# Minibinder variants against ribonuclease VapC

The target is bacterial ribonuclease VapC.

Target sequence: MTRLLLDSSAYIAFKKRHPEVVETLTQAEEIWISPIVLGELRAGFLQGSKRESNERELRLFLESSRVSVLIVDEETSDRYAIIRVALKKAGTPVAANAIWIAANAMQHGLPILTSDHDFQKIPQVIVRHFSPV

Starting binder: DSEEEKKFVKRVRKAFKKLKKAKEEGIIEVKASDNLRAKVVVKDGKIIIIFEKKKGGKWKPKEIFKENIDSDDIPDEEEIGTYLLYFLDLPD

The two are predicted to dock like this:
């Protein structure tokens, strides 16, 4: 897997040295991260006791030449609408943040590295699922 | 983390604390292997951790931590271990 979108669960798993996630990121040529994922991570940092160290670690991660931040734009919105309507028709509700992340992935043809089963409900994206722990 | 990585991280943190306590400019090198080392540096009122990896016979440095010397912020072993993970598994 040479190109991927990293969700919040995968970043956390990487920090914890999850063997499958470490191997996947070591081999990846392009690691993309959505602004929605960054917002989730930083909200978690604000609620914890190690905000400064967590922010320094994330900044170092984002400085890697293989890591890039996606842009959410009008084309992302088009994909969001497609995914949201499909999920409603299927009767499989998914939180809005996951739909936005999936729309970002769909827009750029990126597989999503995640432990969140909600992404597996979205047929428009490819999911590389890993088991947490 | 392998046992060798854990020992390296502990030695980097020990060097950090030693230089911070000394309150003067200086440098301590901590060698992990023939191709991996760290330098802890106090210069211009800052304390800095630099990891270096040998590639093609040359040491390639990356500054991975920098703070004011008077800060109370001392990175623990877990944080330094995360820096090492990012340095080794997300190279530039």
């Amino acid at each position: 897997m040479t190109r991927l979108l990293l969700d919040s669960s995968a970043y956390i798993a990487f920090k914890k040295r999850h063997p499958e996630v470490v191997e996947t990121l070591t081999q990846a040529e392009e690691i993309w991260i959505s602004p929605i994922v960054l917002g989730e991570l930083r909200a978690g940092f604000l609620q914890g006791s190690k905000r400064e160290s967590n922010e320094r670690e994330l900044r170092l991660f984002l400085e890697s030449s293989r890591v890039s931040v996606l842009i959410v734009d009008e084309e992302t919105s088009d994909r969001y609408a497609i995914i949201r309507v499909a999920l409603k028709k299927a009767g499989t509700p998914v939180a809005a943040n996951a739909i936005w992340i999936a729309a970002n992935a769909m827009q750029h043809g990126l597989p999503i590295l995640t432990s969140d089963h909600d992404f597996q409900k979205i047929p428009q994206v490819i999911v590389r699922h890993f088991s947490p722990v | 983390d392998s046992e060798e990585e854990k020992k390296f991280v502990k030695r980097v943190r020990k060097a950090f604390k030693k230089l911070k306590k000394a309150k003067e400019e200086g440098i301590i090198e901590v060698k992990a292997s023939d191709n991996l080392r760290a330098k802890v540096v106090v210069k211009d009122g800052k304390i800095i951790i630099i990891f270096e990896k040998k590639k093609g016979g040359k040491w390639k440095p990356k500054e991975i931590f920098k703070e004011n010397i008077d800060s109370d912020d001392i990175p623990d072993e877990e944080e330094i271990g995360t820096y090492l993970l990012y340095f080794l598994d997300l190279p530039d």

All structures and binding effects described here are inferred by computation, not observed in experiments.

## 1. p.Glu79Lys

With p.Glu79Lys in its second helix, the binder scores far below the template, meaning the best design so far (here, the starting binder). Glu79 forms a salt bridge with target Arg56 and lies against target Ser53 and Glu57. The mutant cannot be placed reliably on the target, but a likely cause of the drop is that lysine turns the attraction to Arg56 into repulsion.

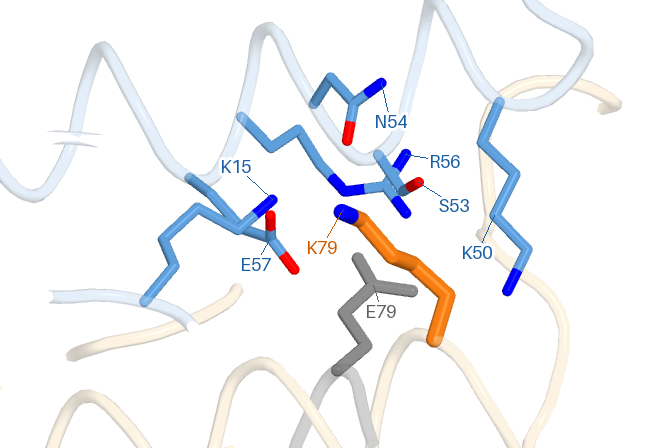
The p.Glu79Lys mutant laid onto the template's pose near target Ser53, Arg56 and Glu57, with the old side chain gray, the new one orange and target residues blue. Dashes in these pictures mark polar contacts in a single prediction; a bond that most other predictions lack is treated as absent in the text.

## 2. p.Leu90Tyr

The replacement p.Leu90Tyr, at the end of helix 2, makes binding much less likely, by the model. Leu90 rests against target Phe61 and Ser64. The larger tyrosine ring may not fit there, although the mutant's predicted placement is too uncertain to show a specific clash.

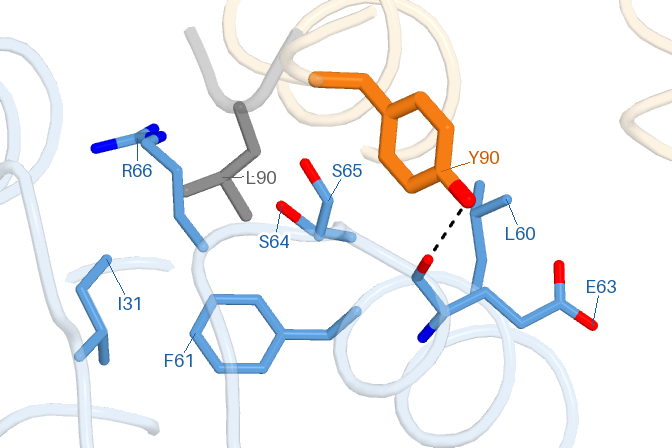
The p.Leu90Tyr site with target Leu60, Phe61, Ser64 and Arg66.

## 3. p.Asp76Tyr

The p.Asp76Tyr mutant scores about level with the template, which stays as it is. In the loop before helix 2, Asp76 pairs with target Lys50. Tyrosine gives up that salt bridge and leans on target Lys50 and Ser53, while binder Glu79 and Thr82 gain hydrogen bonds to target Ser53 and Glu57, respectively. The gains and losses appear to cancel.

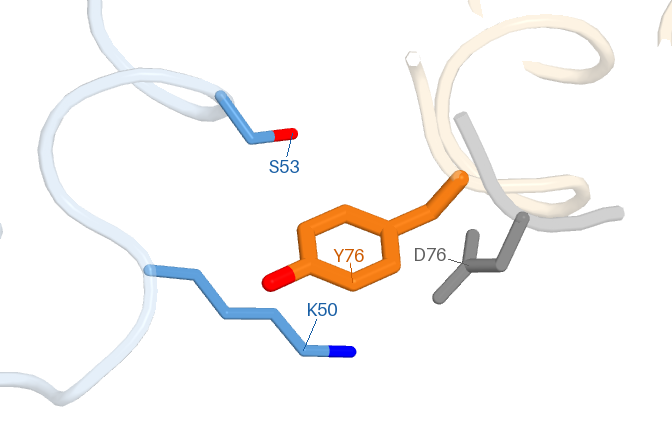
The p.Asp76Tyr site beside target Lys50 and Ser53.

## 4. p.Glu67Gln

In binder strand 4, p.Glu67Gln leaves predicted binding essentially unchanged and is not kept. Glu67 only grazes target Arg56 in this template, and glutamine finds no lasting partner. Removing a charge so loosely engaged presumably costs little.

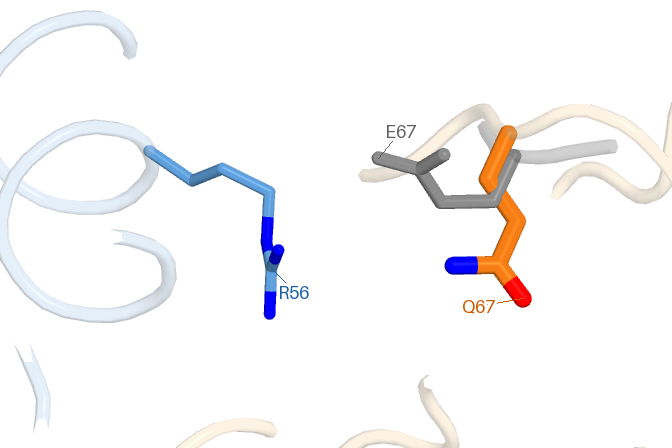
The p.Glu67Gln replacement and target Arg56.

## 5. p.Leu90Pro

With p.Leu90Pro, the design scores far below the template. Leucine touches target Phe61 and Ser64, whereas the mutant has no dependable binding geometry. Proline lacks a backbone amide hydrogen and restricts the chain, so it may distort the end of helix 2 as well as removing leucine's reach.

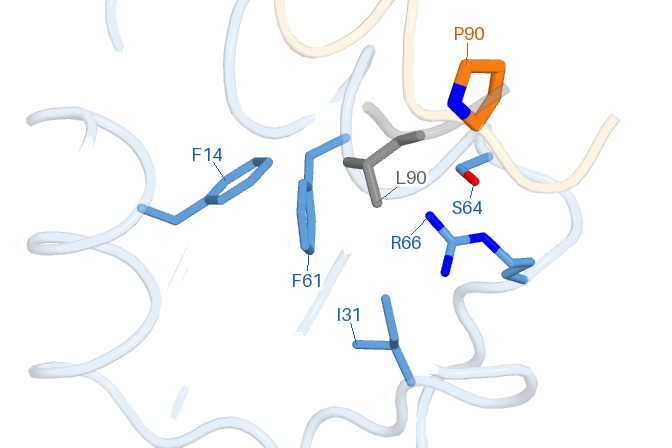
The p.Leu90Pro site with target Phe14, Phe61, Ser64 and Arg66.

## 6. p.Tyr86Ile + p.Asp89Val

The double mutant p.Tyr86Ile + p.Asp89Val scores far above the template and takes its place. Both positions lie on helix 2. Tyr86 hydrogen-bonds to target Tyr11 and spreads across target Phe14, Lys15, Glu57, Leu60 and Phe61. Isoleucine drops the hydrogen bond but keeps the nonpolar partners Phe14, Leu60 and Phe61.

Asp89 holds a charge against hydrophobic target Phe14 and Val22. Valine instead meets target Phe14, Leu25 and Thr26, and the backbone hydrogen bond to target Arg66 persists. Compact nonpolar side chains probably suit this greasy patch, where stripping water from a carboxylate is costly. Since the replacements come together, neither can be credited alone.

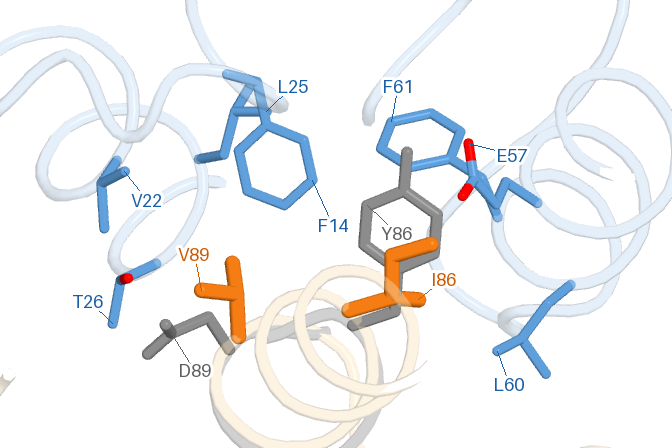
The p.Tyr86Ile + p.Asp89Val sites with target Phe14, Leu25, Thr26, Leu60 and Phe61.

## 7. p.Tyr83Leu

By the model, p.Tyr83Leu makes the design more likely to bind, and it is carried forward. Leucine preserves this helix 2 position's contacts with target Glu57 and Leu60 but loses tyrosine's hydrogen bond to target Arg56. That arginine now pairs with binder Glu67, while binder Lys62 reaches target Leu60 and binder Glu79 hydrogen-bonds to target Ser53. The smaller side chain may let its neighbors settle closer.

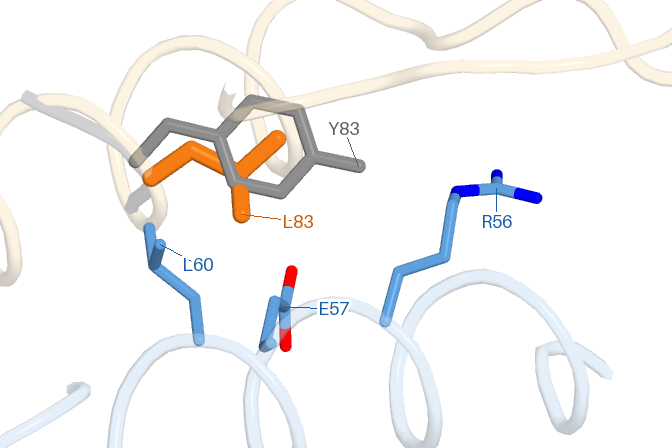
The p.Tyr83Leu replacement beside target Arg56, Glu57 and Leu60.

## 8. p.Glu79Tyr

The p.Glu79Tyr mutant scores far below the template. Tyrosine still lies along target Ser53, Arg56 and Glu57, but glutamate's salt bridge to Arg56 and hydrogen bond to Ser53 are gone. Binder Asp73 also loses its bridge to Arg56. Covering this polar surface seems a poor substitute for matching the arginine's charge.

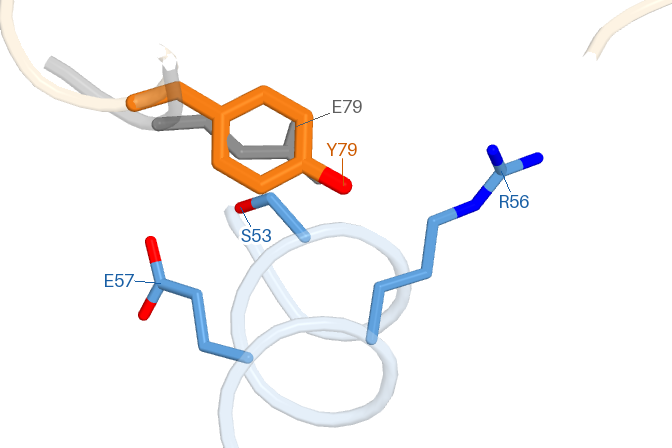
The p.Glu79Tyr site with target Ser53, Arg56 and Glu57.

## 9. p.Phe65Gln

With p.Phe65Gln in strand 4, the design is less likely to bind, by the model. Both side chains touch target Arg56, and elsewhere binder Leu90 loses contact with target Ser64. An aromatic ring offers arginine a broad face and possibly a cation–π interaction, which flexible glutamine probably cannot match.

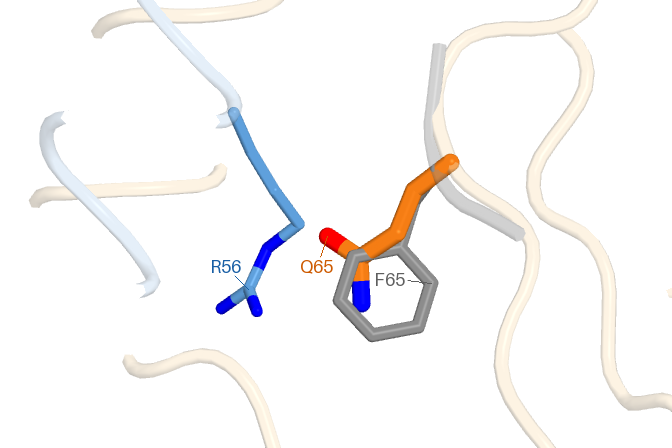
The p.Phe65Gln replacement next to target Arg56.

## 10. p.Leu90Trp

The binder carrying p.Leu90Trp scores far below the template. Tryptophan stays against target Ser64 but loses leucine's contact with target Phe61. Binder Pro91 now touches target Arg66, and binder Glu79 loses its hydrogen bond to target Ser53. Together with the tyrosine mutant, this suggests too little room for a bulky ring at position 90.

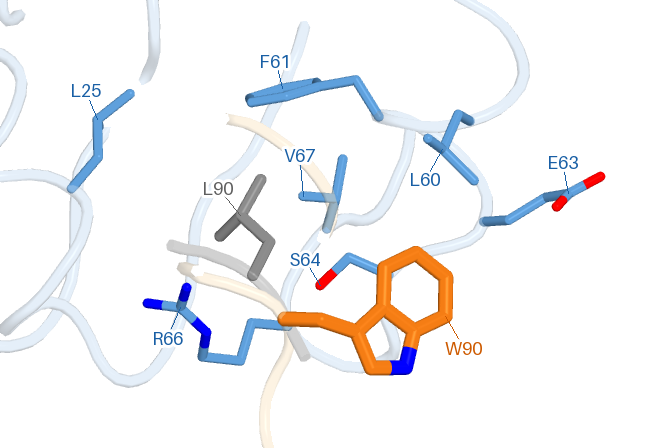
The p.Leu90Trp site with target Phe61, Ser64, Arg66 and Val67.

## 11. p.Thr82Val

The helix 2 mutant p.Thr82Val scores on a par with the template, so threonine stays. Both residues sit against target Lys15 and Glu57. Valine has nearly the same shape, with a methyl in place of the hydroxyl, which suggests that the hydroxyl adds little here.

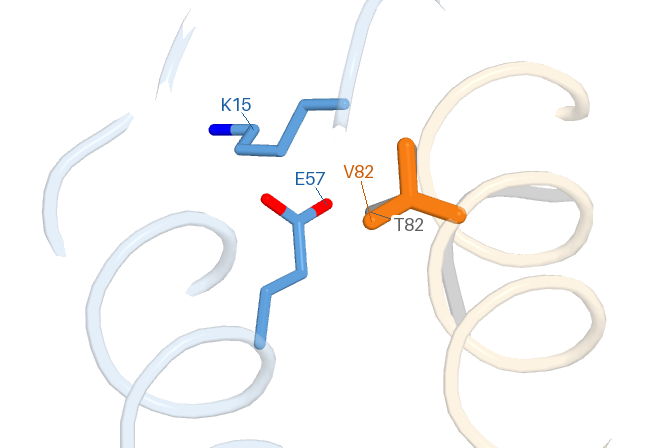
The p.Thr82Val replacement with target Lys15 and Glu57.

## 12. p.Glu79Arg

The replacement p.Glu79Arg lowers the modelled likelihood of binding. Arginine trades the salt bridge with target Arg56 for one with target Glu57 and hydrogen-bonds to target Asn54. It also brings positive charge near target Lys15 and Lys50, and binder Glu78 loses its bridge to Lys50. The new bonds may soften the penalty, but they apparently cannot replace an acid facing Arg56.

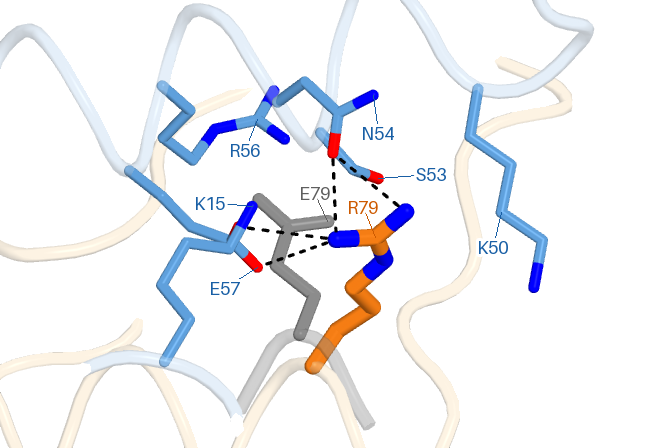
The p.Glu79Arg site among target Lys15, Lys50, Asn54, Arg56 and Glu57.

## 13. p.Phe65Asp

The p.Phe65Asp mutant scores below the template. Aspartate keeps contact with target Arg56 and adds a salt bridge to it, but binder Asp73 loses its own bridge to that residue, and binder Glu79 no longer rests on target Glu57. The ion pair may simply move from one acid to another, leaving the lost ring uncompensated.

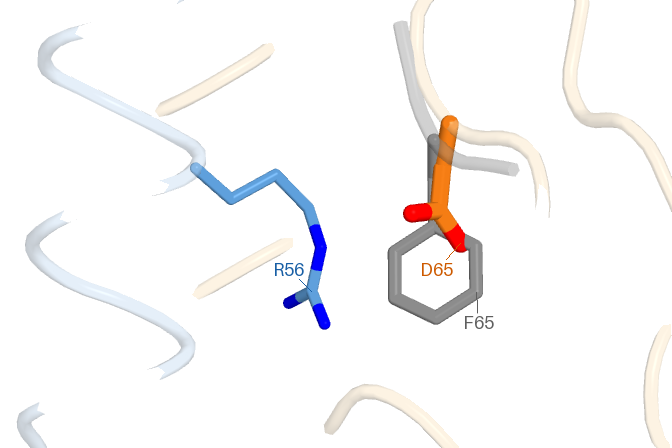
The p.Phe65Asp replacement and target Arg56.

## 14. p.Ile86Leu

By the model, p.Ile86Leu leaves the design less likely to bind. Both isomers contact target Phe14, Glu57, Leu60 and Phe61, so the local partners do not explain the result. Binder Glu79 does lose its hydrogen bond to target Ser53, perhaps because different branching alters how the helix sits.

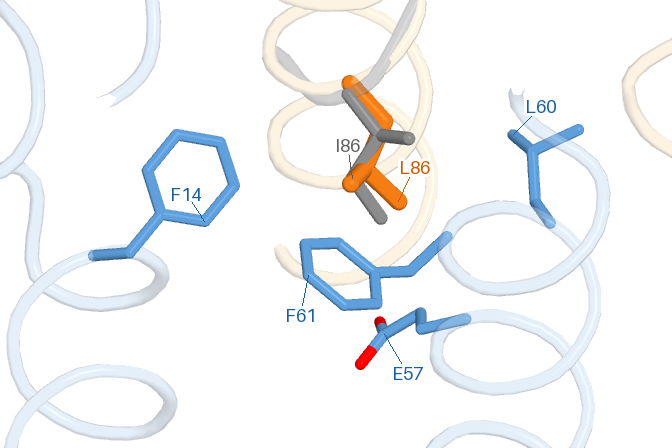
The p.Ile86Leu site with target Phe14, Glu57, Leu60 and Phe61.

## 15. p.Asp1Met

At the binder's N terminus, p.Asp1Met gives a mutant that scores above the template and succeeds it. Aspartate has no stable target partner, whereas methionine lies against target Arg17. Binder Leu90 also gains contact with target Val67. Methionine's long, flexible side chain may help by covering the aliphatic stem of the arginine.

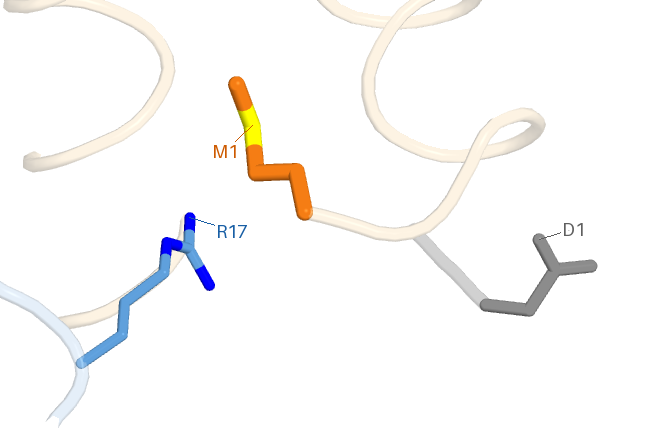
The p.Asp1Met site near target Arg17, with the old binder laid onto the new pose.

## 16. p.Leu90Asn

With p.Leu90Asn, the design scores about the same as the template, and leucine is retained. Leu90 touches target Phe61, Ser64, Arg66 and Val67, while asparagine keeps only Ser64 and hydrogen-bonds to it. Binder Pro91 gains contact with target Arg66 and binder Asp92 hydrogen-bonds to target Ser65, though binder Val89 leaves target Thr26. A modestly sized polar residue seems able to offset the lost hydrophobic contact.

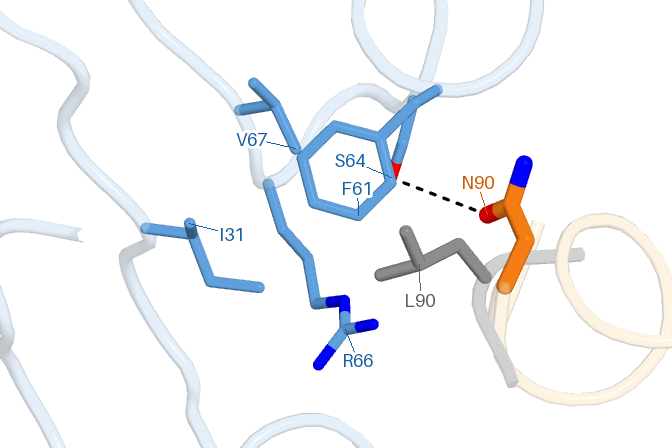
The p.Leu90Asn site with target Phe61, Ser64, Arg66 and Val67.

## 17. p.Asp73Gln

The loop replacement p.Asp73Gln makes binding neither more nor less likely, by the model, and is not kept. Aspartate forms a salt bridge with target Arg56, whereas glutamine hydrogen-bonds to both Arg56 and target Glu52. Between these opposite charges, a neutral amide appears to serve as well as an acid.

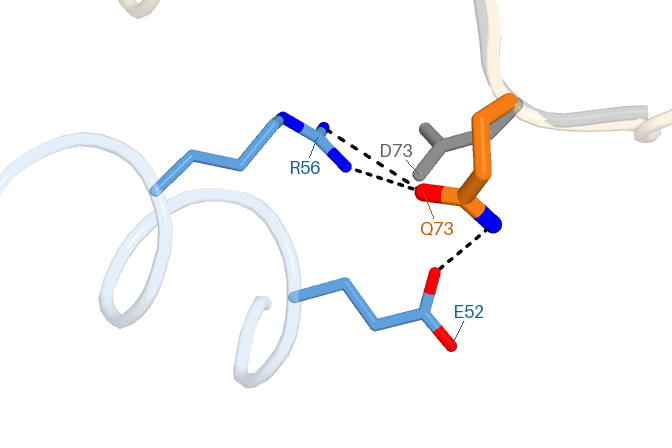
The p.Asp73Gln replacement beside target Glu52 and Arg56.

## 18. p.Pro91Phe

The p.Pro91Phe mutant scores above the template and is carried forward. Pro91, in the loop after helix 2, makes no consistent target contact, but phenylalanine reaches target Leu60, Glu63 and Ser64. Binder Leu90 stops resting against target Ser64 and Val67 and gains a backbone hydrogen bond to Ser64. The ring probably helps by extending the buried surface around Leu60.

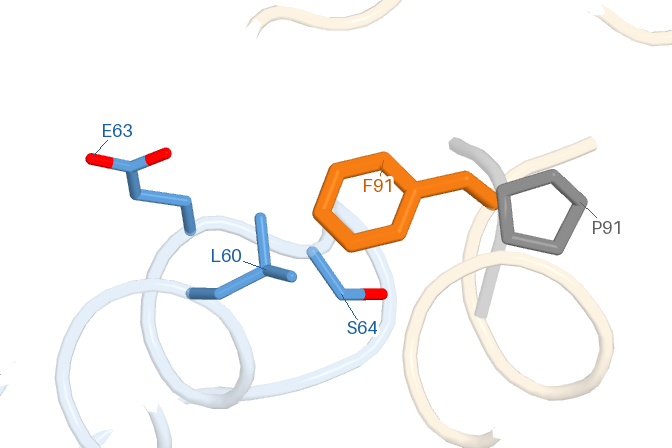
The p.Pro91Phe site with target Leu60, Glu63 and Ser64.

## The best design and what the target favors

The best design combines p.Asp1Met + p.Tyr83Leu + p.Tyr86Ile + p.Asp89Val + p.Pro91Phe. It scores far above the starting binder, and its interface is predicted with confidence.

Final binder: MSEEEKKFVKRVRKAFKKLKKAKEEGIIEVKASDNLRAKVVVKDGKIIIIFEKKKGGKWKPKEIFKENIDSDDIPDEEEIGTLLLIFLVLFD

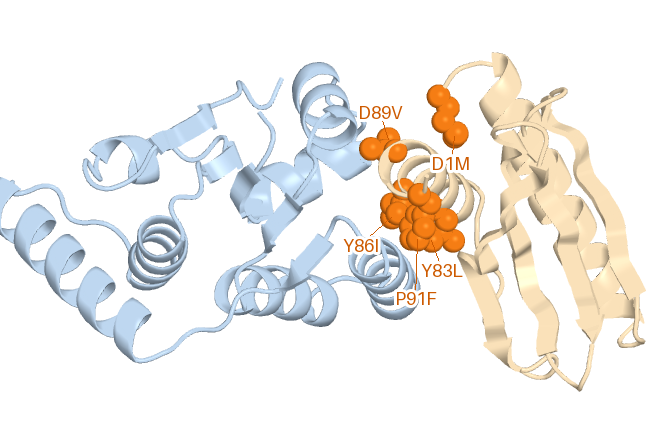
The whole final complex, with the target pale blue, the binder pale orange and side chains that differ from the start as orange spheres.

The predictions favor a compact aliphatic face on binder helix 2. Leu83, Ile86 and Val89, alongside Leu85 and Leu90, cover the target patch formed by Phe14, Leu25, Leu60 and Phe61. Shape appears to matter as well as hydrophobicity: binder position 86 prefers isoleucine to leucine, and position 90 accepts leucine or asparagine but fares poorly with tyrosine, tryptophan or proline. Near the binder's ends, Met1 and Phe91 are favored over residues that leave the target untouched.

On the polar side, the predictions center on target Arg56. They favor an acid at binder position 79, where lysine, arginine and tyrosine are best avoided, and phenylalanine at position 65 over glutamine or aspartate. An added salt bridge is no guarantee of better predicted binding when it displaces another. Binder positions 67, 73, 76 and 82 each tolerate the replacement tried, although Glu67 is varied only in a template where it has yet to pair with target Arg56.